# A helical minibinder for a bacterial iron-sulfur cluster carrier protein

The site on this bacterial iron-sulfur cluster carrier protein mixes acidic side chains with hydrophobic groups and exposed loop backbone. A binder has to cover the greasy parts while compensating any polar group that it takes out of water.

Target sequence: MESHELEKTHADSGGSAGDPSAAAGDGPPTVEEVREALTNVIDPELGLDFVELGLIYDIQVEDGDVYVTYTLTSPGCPIGPHIADQIEEFVSELPGVQRVYPKLTFDPPWTPDMMSEDAKFALGY

Starting binder, 87 residues: DRGDRRFTKFIRRLIAAIRHLRAKLRRKEAARASREAVERLREFIRMTERLLRILLLRFQMYLFAKRHGISFREGMQRYTREHILNQ

Predicted complex (target, then binder):
């Protein structure tokens, strides 16, 4: 039995590097292009980007519409509205994006284990 | 060294984020955006710049620990005692 189960796009997936659509400059962005844009979104408590902190749960690209599911390190963070604005701004700068839909969730709750190994190292975890 | 590359990666990303935010600020000022929108962005830039200084300090402590062959935690404690409290 062949397994075709794909990991969620928030994981670092070198497997998408072979996707021929990654070379198309006029079409919608790839998930990896969106993820790279999101490295500009900095968490104001920890000082690292949202991608390395594991705060981006999912990225879906449907033509020019980009859906970004994300979380915060704590539910009471007063910077939350700024984060949605930053996600919209940085992803909207990509060619081929018409609209960005940031969706905040706390399910599952974020834990430090969701950080990349590099982020854990830099923060002392 | 892998530890050096991890810190410099995050430092570069933070610098790039500050550059993007400053460019955004100049565009909003040129477009005469509301005073509230401009000041909110200025405050966010200042916050991000403070985070850069903290990360640079952590990097200096990491390099200190590496030079002395001690753990990062020990290096932070010793660096603080020798270079911050003795000023």
């Amino acid at each position: 039995m062949e397994s075709h189960e794909l990991e969620k796009t928030h994981a670092d997936s070198g497997g998408s590097a072979g996707d021929p659509s990654a070379a198309a400059g006029d079409g919608p962005p790839t998930v990896e292009e969106v993820r790279e844009a999101l490295t500009n979104v900095i968490d104001p408590e920890l000082g690292l980007d949202f991608v390395e902190l594991g705060l981006i749960y999912d990225i879906q690209v449907e033509d020019g519409d980009v859906y970004v599911t994300y979380t915060l390190t704590s539910p009471g963070c007063p910077i939350g509205p700024h984060i949605a604005d930053q996600i919209e701004e940085f992803v909207s700068e990509l060619p081929g994006v018409q609209r960005v839909y940031p969706k905040l969730t706390f399910d599952p709750p974020w834990t430090p284990d969701m950080m990349s190994e590099d982020a854990k190292f830099a923060l002392g975890y | 060294d892998r530890g050096d590359r991890r810190f410099t990666k995050f430092i570069r990303r933070l610098i790039a984020a500050i550059r993007h935010l400053r460019a955004k600020l100049r565009r909003k000022e040129a477009a005469r955006a509301s005073r509230e929108a401009v000041e909110r962005l200025r405050e966010f830039i200042r916050m991000t710049e403070r985070l850069l200084r903290i990360l640079l300090l952590r990097f200096q402590m990491y390099l200190f620990a590496k030079r002395h062959g001690i753990s990062f935690r020990e290096g932070m404690q010793r660096y603080t005692r020798e270079h911050i409290l003795n000023q």

All structures and binding effects described here are computed, and none has been measured. Each candidate is made from, and compared with, the current lead, the best design up to that point.

## Alanine in place of Leu14

With alanine in place of Leu14, in the binder's first helix, the candidate scores about level with the start and is not kept. Leucine packs against target Ile42, whereas alanine makes no steady contact. Binder Leu51 picks up packing against target Glu45, which may offset the loss.

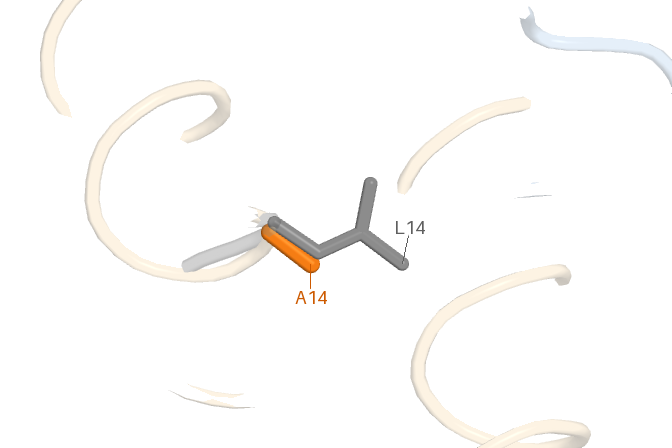
Alanine (orange) in place of Leu14 (gray), with the old binder laid onto the new pose; target residues, blue in close-ups, are too distant to be drawn. Throughout, dashed lines are the polar contacts of just the one model drawn; a bond that most other predictions lack is treated as absent in the text.

## Lysine in place of Arg13

Predicted affinity decreases with lysine in place of Arg13. From the first helix, arginine rests against target Thr39 and forms salt bridges with Asp49 and Glu52. The lysine candidate cannot be placed reliably, but charge alone seems insufficient: the broad guanidinium group may span these carboxylates better than an amine.

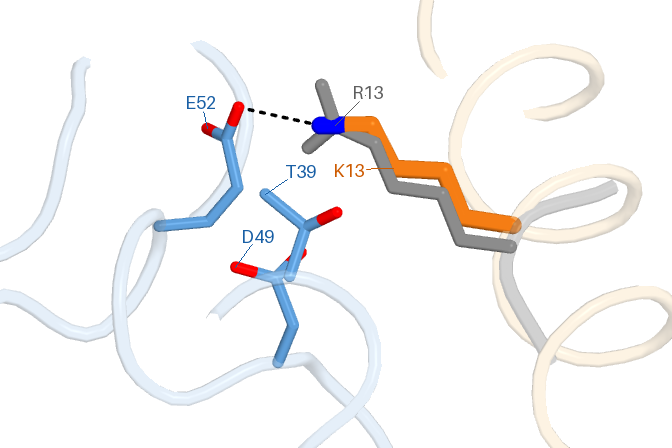
Lysine in place of Arg13, with target Thr39, Asp49 and Glu52.

## Glutamate in place of Arg13

Glutamate in place of Arg13 scores far below the current lead. Its binding geometry is uncertain, but a negative charge facing target Asp49 and Glu52 would presumably turn attraction into repulsion.

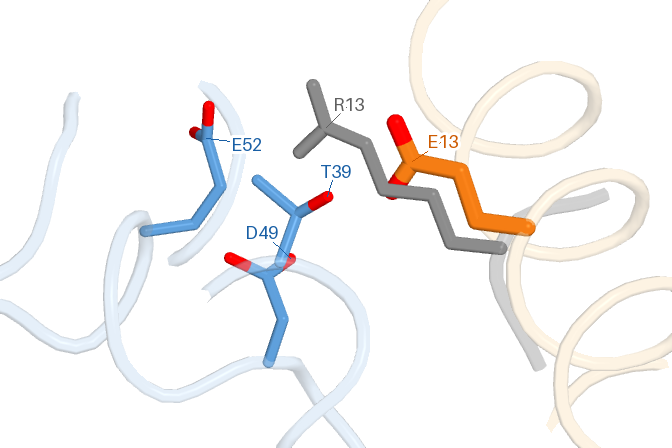
Glutamate in place of Arg13, laid onto the earlier pose, with target Thr39, Asp49 and Glu52.

## Leucine in place of Arg58

Leucine in place of Arg58, in the second helix, is predicted to destabilize the complex greatly. Arginine hydrogen-bonds to the backbone of target Ala122 and Leu123. No dependable pose emerges for the candidate, but a leucine side chain cannot donate such bonds, a likely cause of the loss.

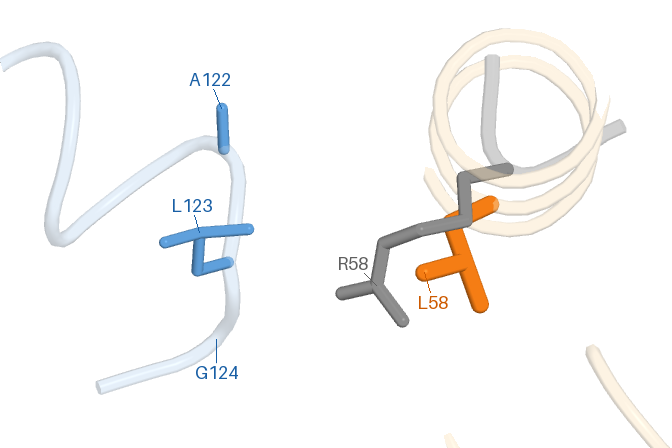
Leucine in place of Arg58, laid onto the earlier pose, with target Ala122, Leu123 and Gly124.

## Histidine in place of Lys9

With histidine in place of Lys9, predicted affinity decreases sharply. This first-helix lysine forms salt bridges with target Glu52 and Asp118. Histidine is shorter and mostly neutral, so it probably cannot sustain them, although the candidate's placement is unresolved.

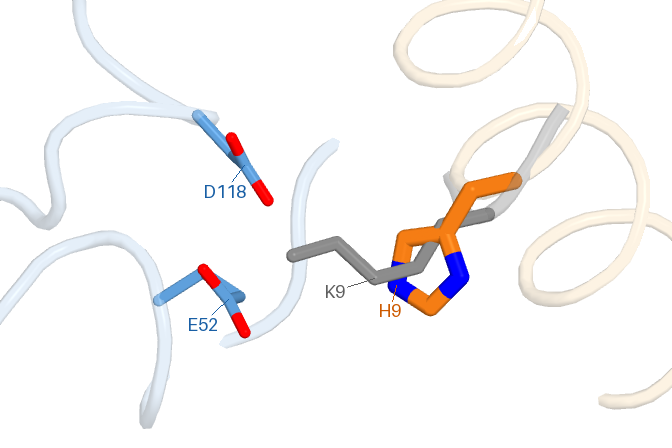
Histidine in place of Lys9, with target Glu52 and Asp118.

## Methionine in place of Arg58

Methionine in place of Arg58 scores far below the current lead, and its modelled position is unreliable. Methionine is more flexible than leucine but no more able to donate hydrogen bonds to target Ala122 and Leu123. Both results suggest that arginine's polar, charged tip is what matters.

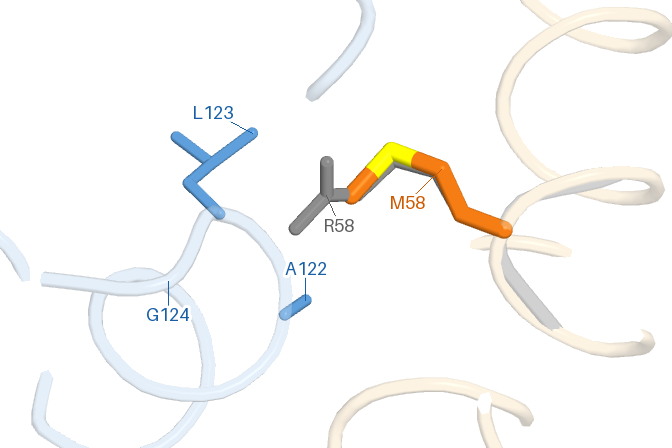
Methionine in place of Arg58, laid onto the earlier pose, with target Ala122, Leu123 and Gly124.

## Arginine in place of Lys9

Arginine in place of Lys9 is predicted to destabilize the complex. Keeping the charge may explain why it costs less than histidine, while its bulkier head may fit between target Glu52 and Asp118 less well than lysine's amine. Without a trustworthy pose, this remains an inference.

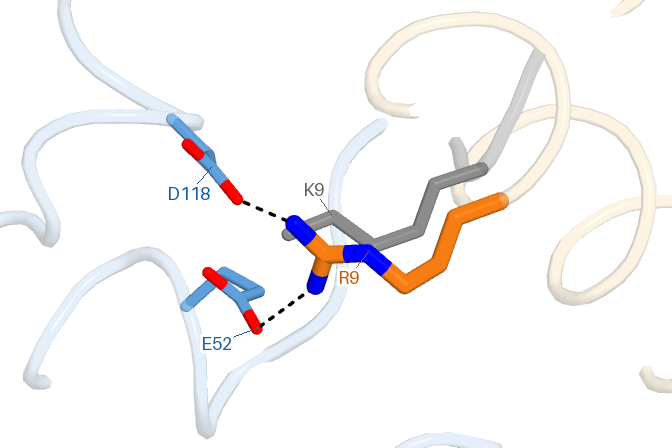
Arginine in place of Lys9, with target Glu52 and Asp118.

## Serine in place of Arg40

Predicted affinity increases with serine in place of Arg40, and this candidate becomes the current lead. In the second helix, arginine only packs against target His82, whereas serine hydrogen-bonds with that residue, including through backbone. Elsewhere, binder Phe44 gains packing against target Ile79 and binder Leu51 against target Glu45, while binder Lys24 loses its packing against target Glu89. The small polar residue may let the helix seat more closely.

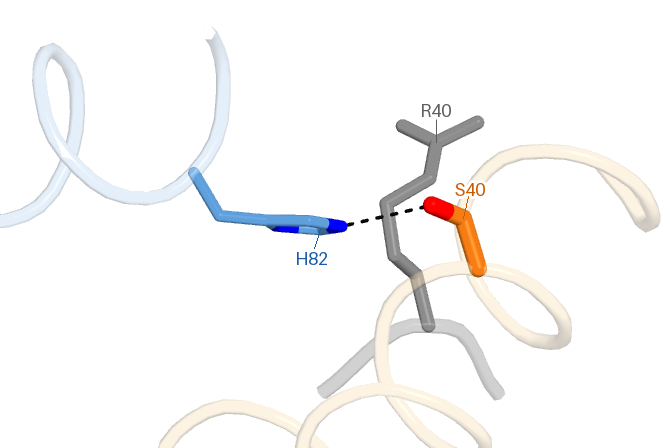
Serine in place of Arg40, with target His82.

## Arginine in place of Phe10

Arginine in place of Phe10 scores far below the current lead. The first-helix ring nestles among target Leu48, Glu52, Asp118, Ala119 and Ala122. The candidate has no well-defined binding mode; despite the nearby acids, this spot probably needs a flat hydrophobic group more than another charge.

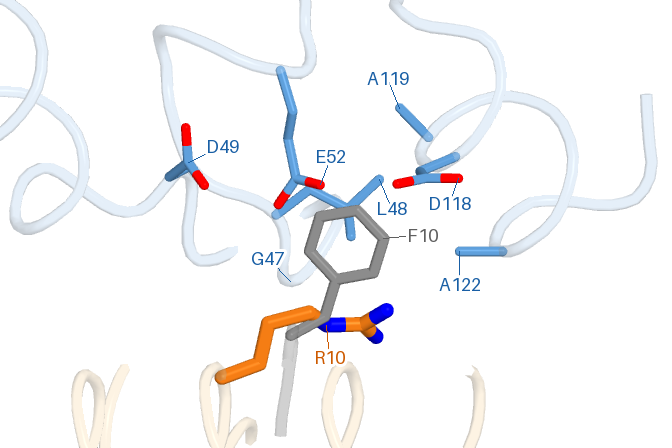
Arginine in place of Phe10, with target residues including Leu48, Glu52, Asp118, Ala119 and Ala122.

## Alanine in place of Leu14, alongside Ser40

Alanine in place of Leu14 is now predicted to stabilize the complex greatly, and the swap is carried forward. Leucine's packing against target Ile42 gives way to glancing contact with Ile42 and Gly47, and binder Leu55 comes to rest on target Leu48. Removing bulk may let the helices settle, though these contacts hardly explain so large a gain. The same swap is neutral in the Arg40 design, so its value appears to depend on Ser40.

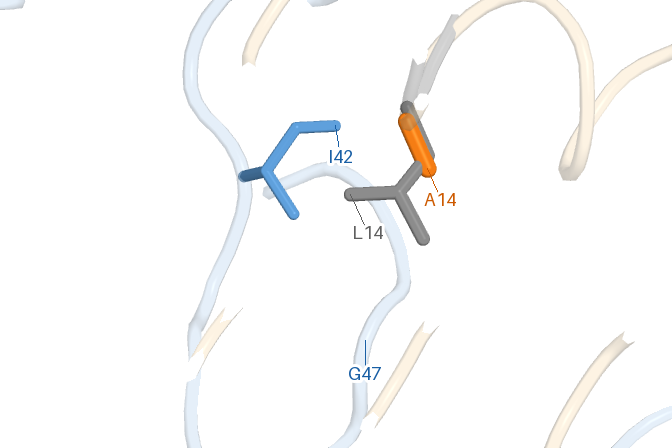
Alanine in place of Leu14, with target Ile42 and Gly47.

## Glutamine in place of Leu51

Glutamine in place of Leu51 scores above the current lead and takes over from it. From the second helix, leucine lies along the target loop from Pro44 to Gly47. Glutamine keeps the packing against Glu45, Leu46 and Gly47 and adds a hydrogen bond to the Glu45 backbone. Its amide plausibly satisfies a polar group that leucine can only cover.

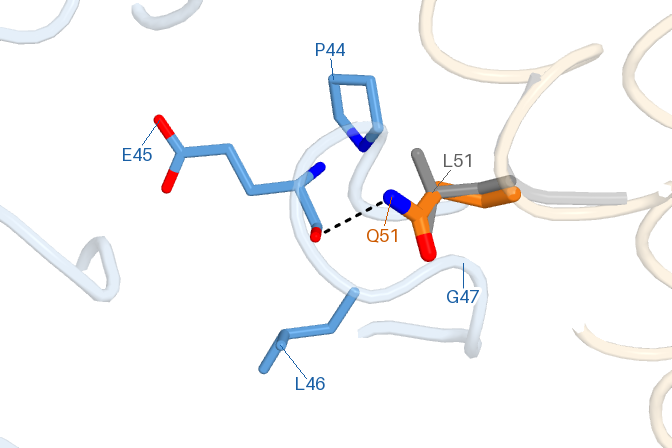
Glutamine in place of Leu51, with target Pro44, Glu45, Leu46 and Gly47.

## Arginine in place of Met47

Predicted affinity is essentially unchanged with arginine in place of Met47, so the current lead stands. This second-helix position trades packing against target Pro44 and Ile79 for a salt bridge with Glu45, apparently an even exchange.

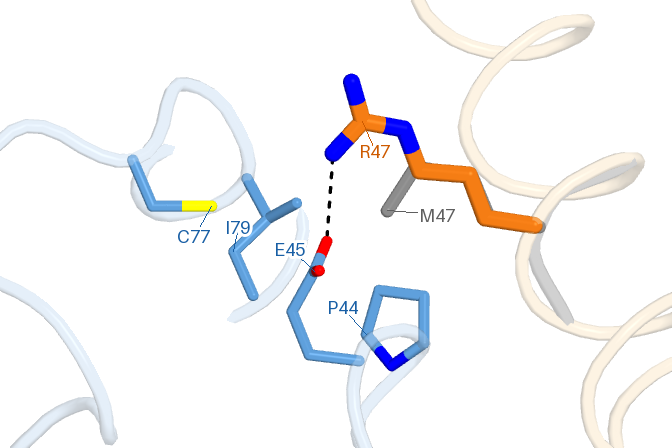
Arginine in place of Met47, with target Pro44, Glu45, Cys77 and Ile79.

## Lysine in place of Arg6

Lysine in place of Arg6 scores on a par with the current lead and is not adopted. Near the start of the first helix, either residue packs against target Asp118 and Phe121 and forms a salt bridge with Asp118. A long cationic side chain seems sufficient here.

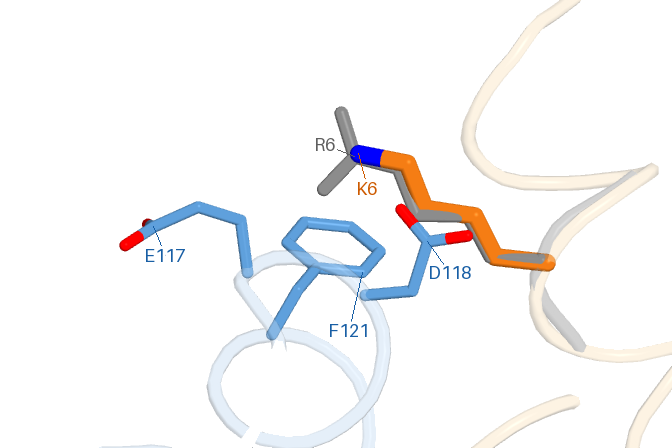
Lysine in place of Arg6, with target Glu117, Asp118 and Phe121.

## Arginine in place of His20

Arginine in place of His20 leaves the complex's predicted stability about the same, and histidine stays. Both reach from the first helix to target Phe90. Arginine gives up the hydrogen bond and packing with target Glu89 but bonds to Asn40, while binder Phe44 gains contact with target Gln86. These changes may cancel.

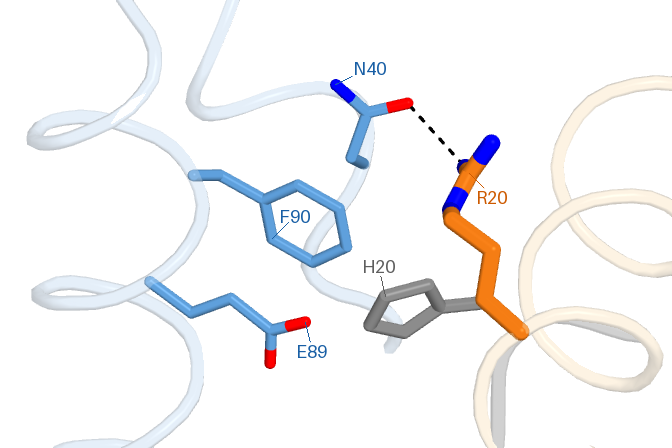
Arginine in place of His20, with target Asn40, Glu89 and Phe90.

## Phenylalanine in place of Gln51

Predicted affinity decreases steeply with phenylalanine in place of Gln51. The ring covers the target loop from Pro44 to Gly47 but loses the hydrogen bond to the Glu45 backbone. Leucine lacks that bond too, so the large penalty may also reflect the ring's rigid bulk.

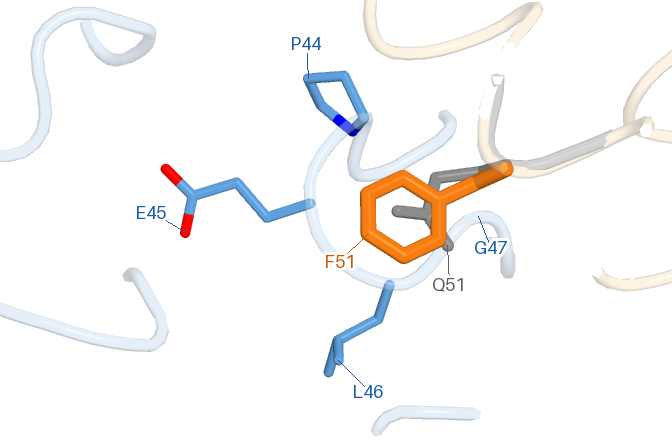
Phenylalanine in place of Gln51, with target Pro44, Glu45, Leu46 and Gly47.

## Serine in place of Lys24

Serine in place of Lys24 scores about even with the current lead, which is retained. Lysine, late in the first helix, forms salt bridges with target Asp85 and Glu89, whereas serine only grazes Glu89. Binder Arg27 now pairs with that glutamate, perhaps compensating.

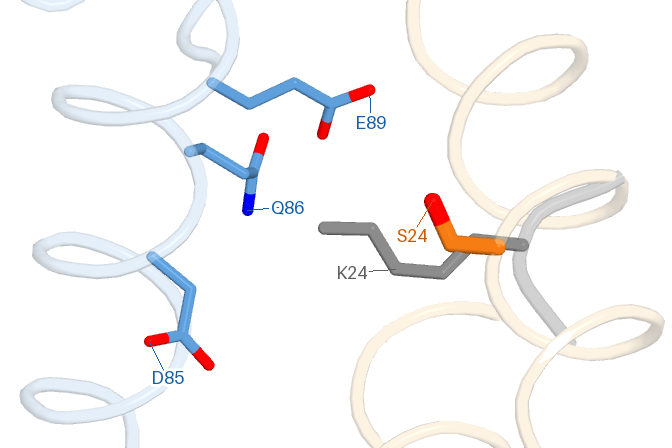
Serine in place of Lys24, with target Asp85, Gln86 and Glu89.

## Lysine in place of Arg27

With lysine in place of Arg27, predicted affinity holds steady, and the swap is dropped. This first-helix arginine merely brushes target Glu89 and lysine makes no lasting contact, so there seems little to lose.

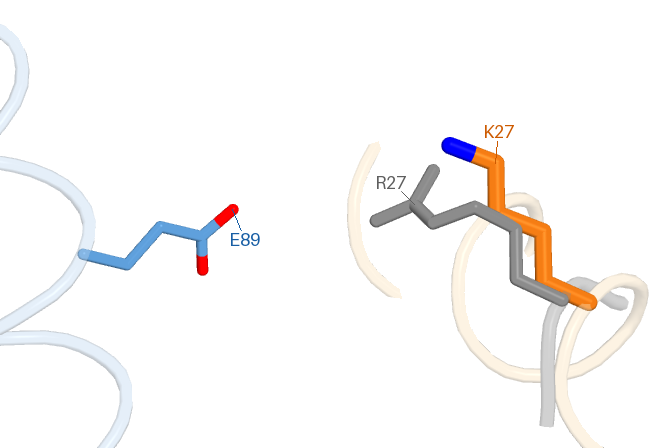
Lysine in place of Arg27, with target Glu89.

## Glutamine in place of Gly3

Glutamine in place of Gly3 is predicted to have little effect on the complex and is not kept. Glycine scarcely reaches target Phe121, while glutamine packs against it. At the tip of the first helix, that contact may be too exposed to matter.

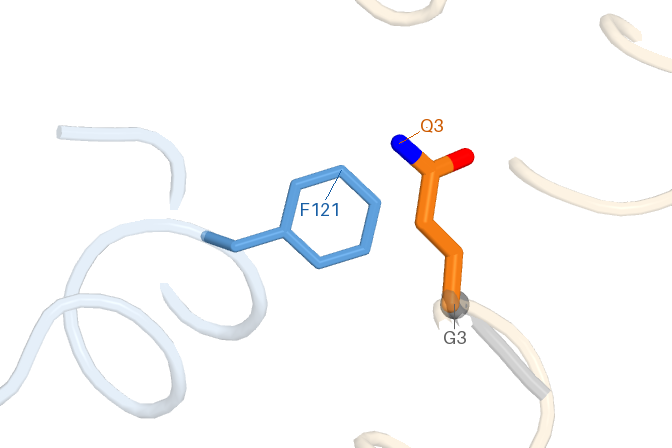
Glutamine in place of Gly3, with target Phe121.

## Phenylalanine in place of Met47

Phenylalanine in place of Met47 scores much like the current lead, and methionine remains. The ring keeps contact with target Pro44 but not Ile79. Together with the arginine result, this suggests a tolerant position.

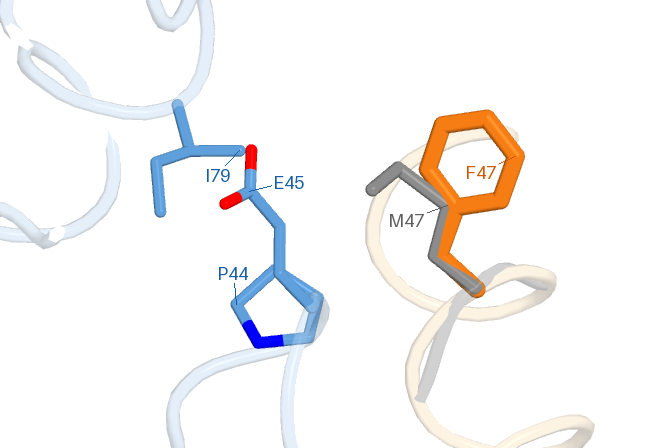
Phenylalanine in place of Met47, with target Pro44, Glu45 and Ile79.

## The final design and what the target asks of a binder

The best design carries serine in place of Arg40, alanine in place of Leu14 and glutamine in place of Leu51, and it scores far above the start.

Final sequence: DRGDRRFTKFIRRAIAAIRHLRAKLRRKEAARASREAVESLREFIRMTERQLRILLLRFQMYLFAKRHGISFREGMQRYTREHILNQ

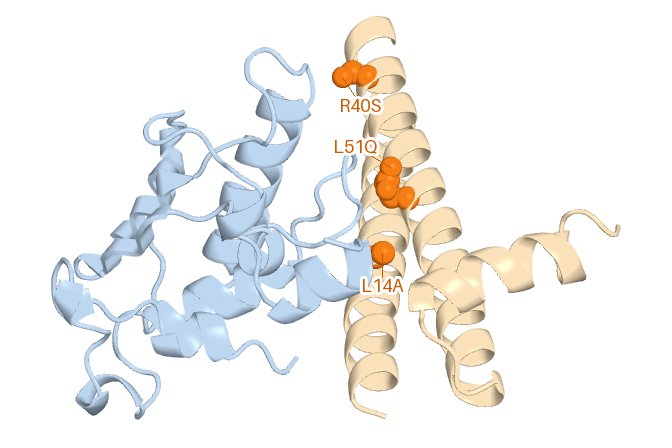
The final complex, with the target pale blue, the binder pale orange and side chains that differ from the start as orange spheres.

On the binder's first helix, the predictions favor an aromatic anchor flanked by specific cations. Phe10 sits against target Leu48, Ala119 and Ala122, while binder Lys9 and Arg13 engage the target's acidic cluster of Asp49, Glu52 and Asp118. On the second helix, they favor hydrogen bonding: Ser40 with target His82, Gln51 with the target's Glu45 backbone, and Arg58 with the target's backbone at Ala122. With Ser40 present, a small residue is preferred at binder position 14.

Binder positions 3, 6, 20, 24, 27 and 47 tolerate the swaps tried, without predicted gain. The predictions argue against charge at position 10, an acid at 13, histidine at 9, and hydrophobic replacements for Gln51 or Arg58. At positions 9 and 13, they disfavor even exchanging lysine and arginine.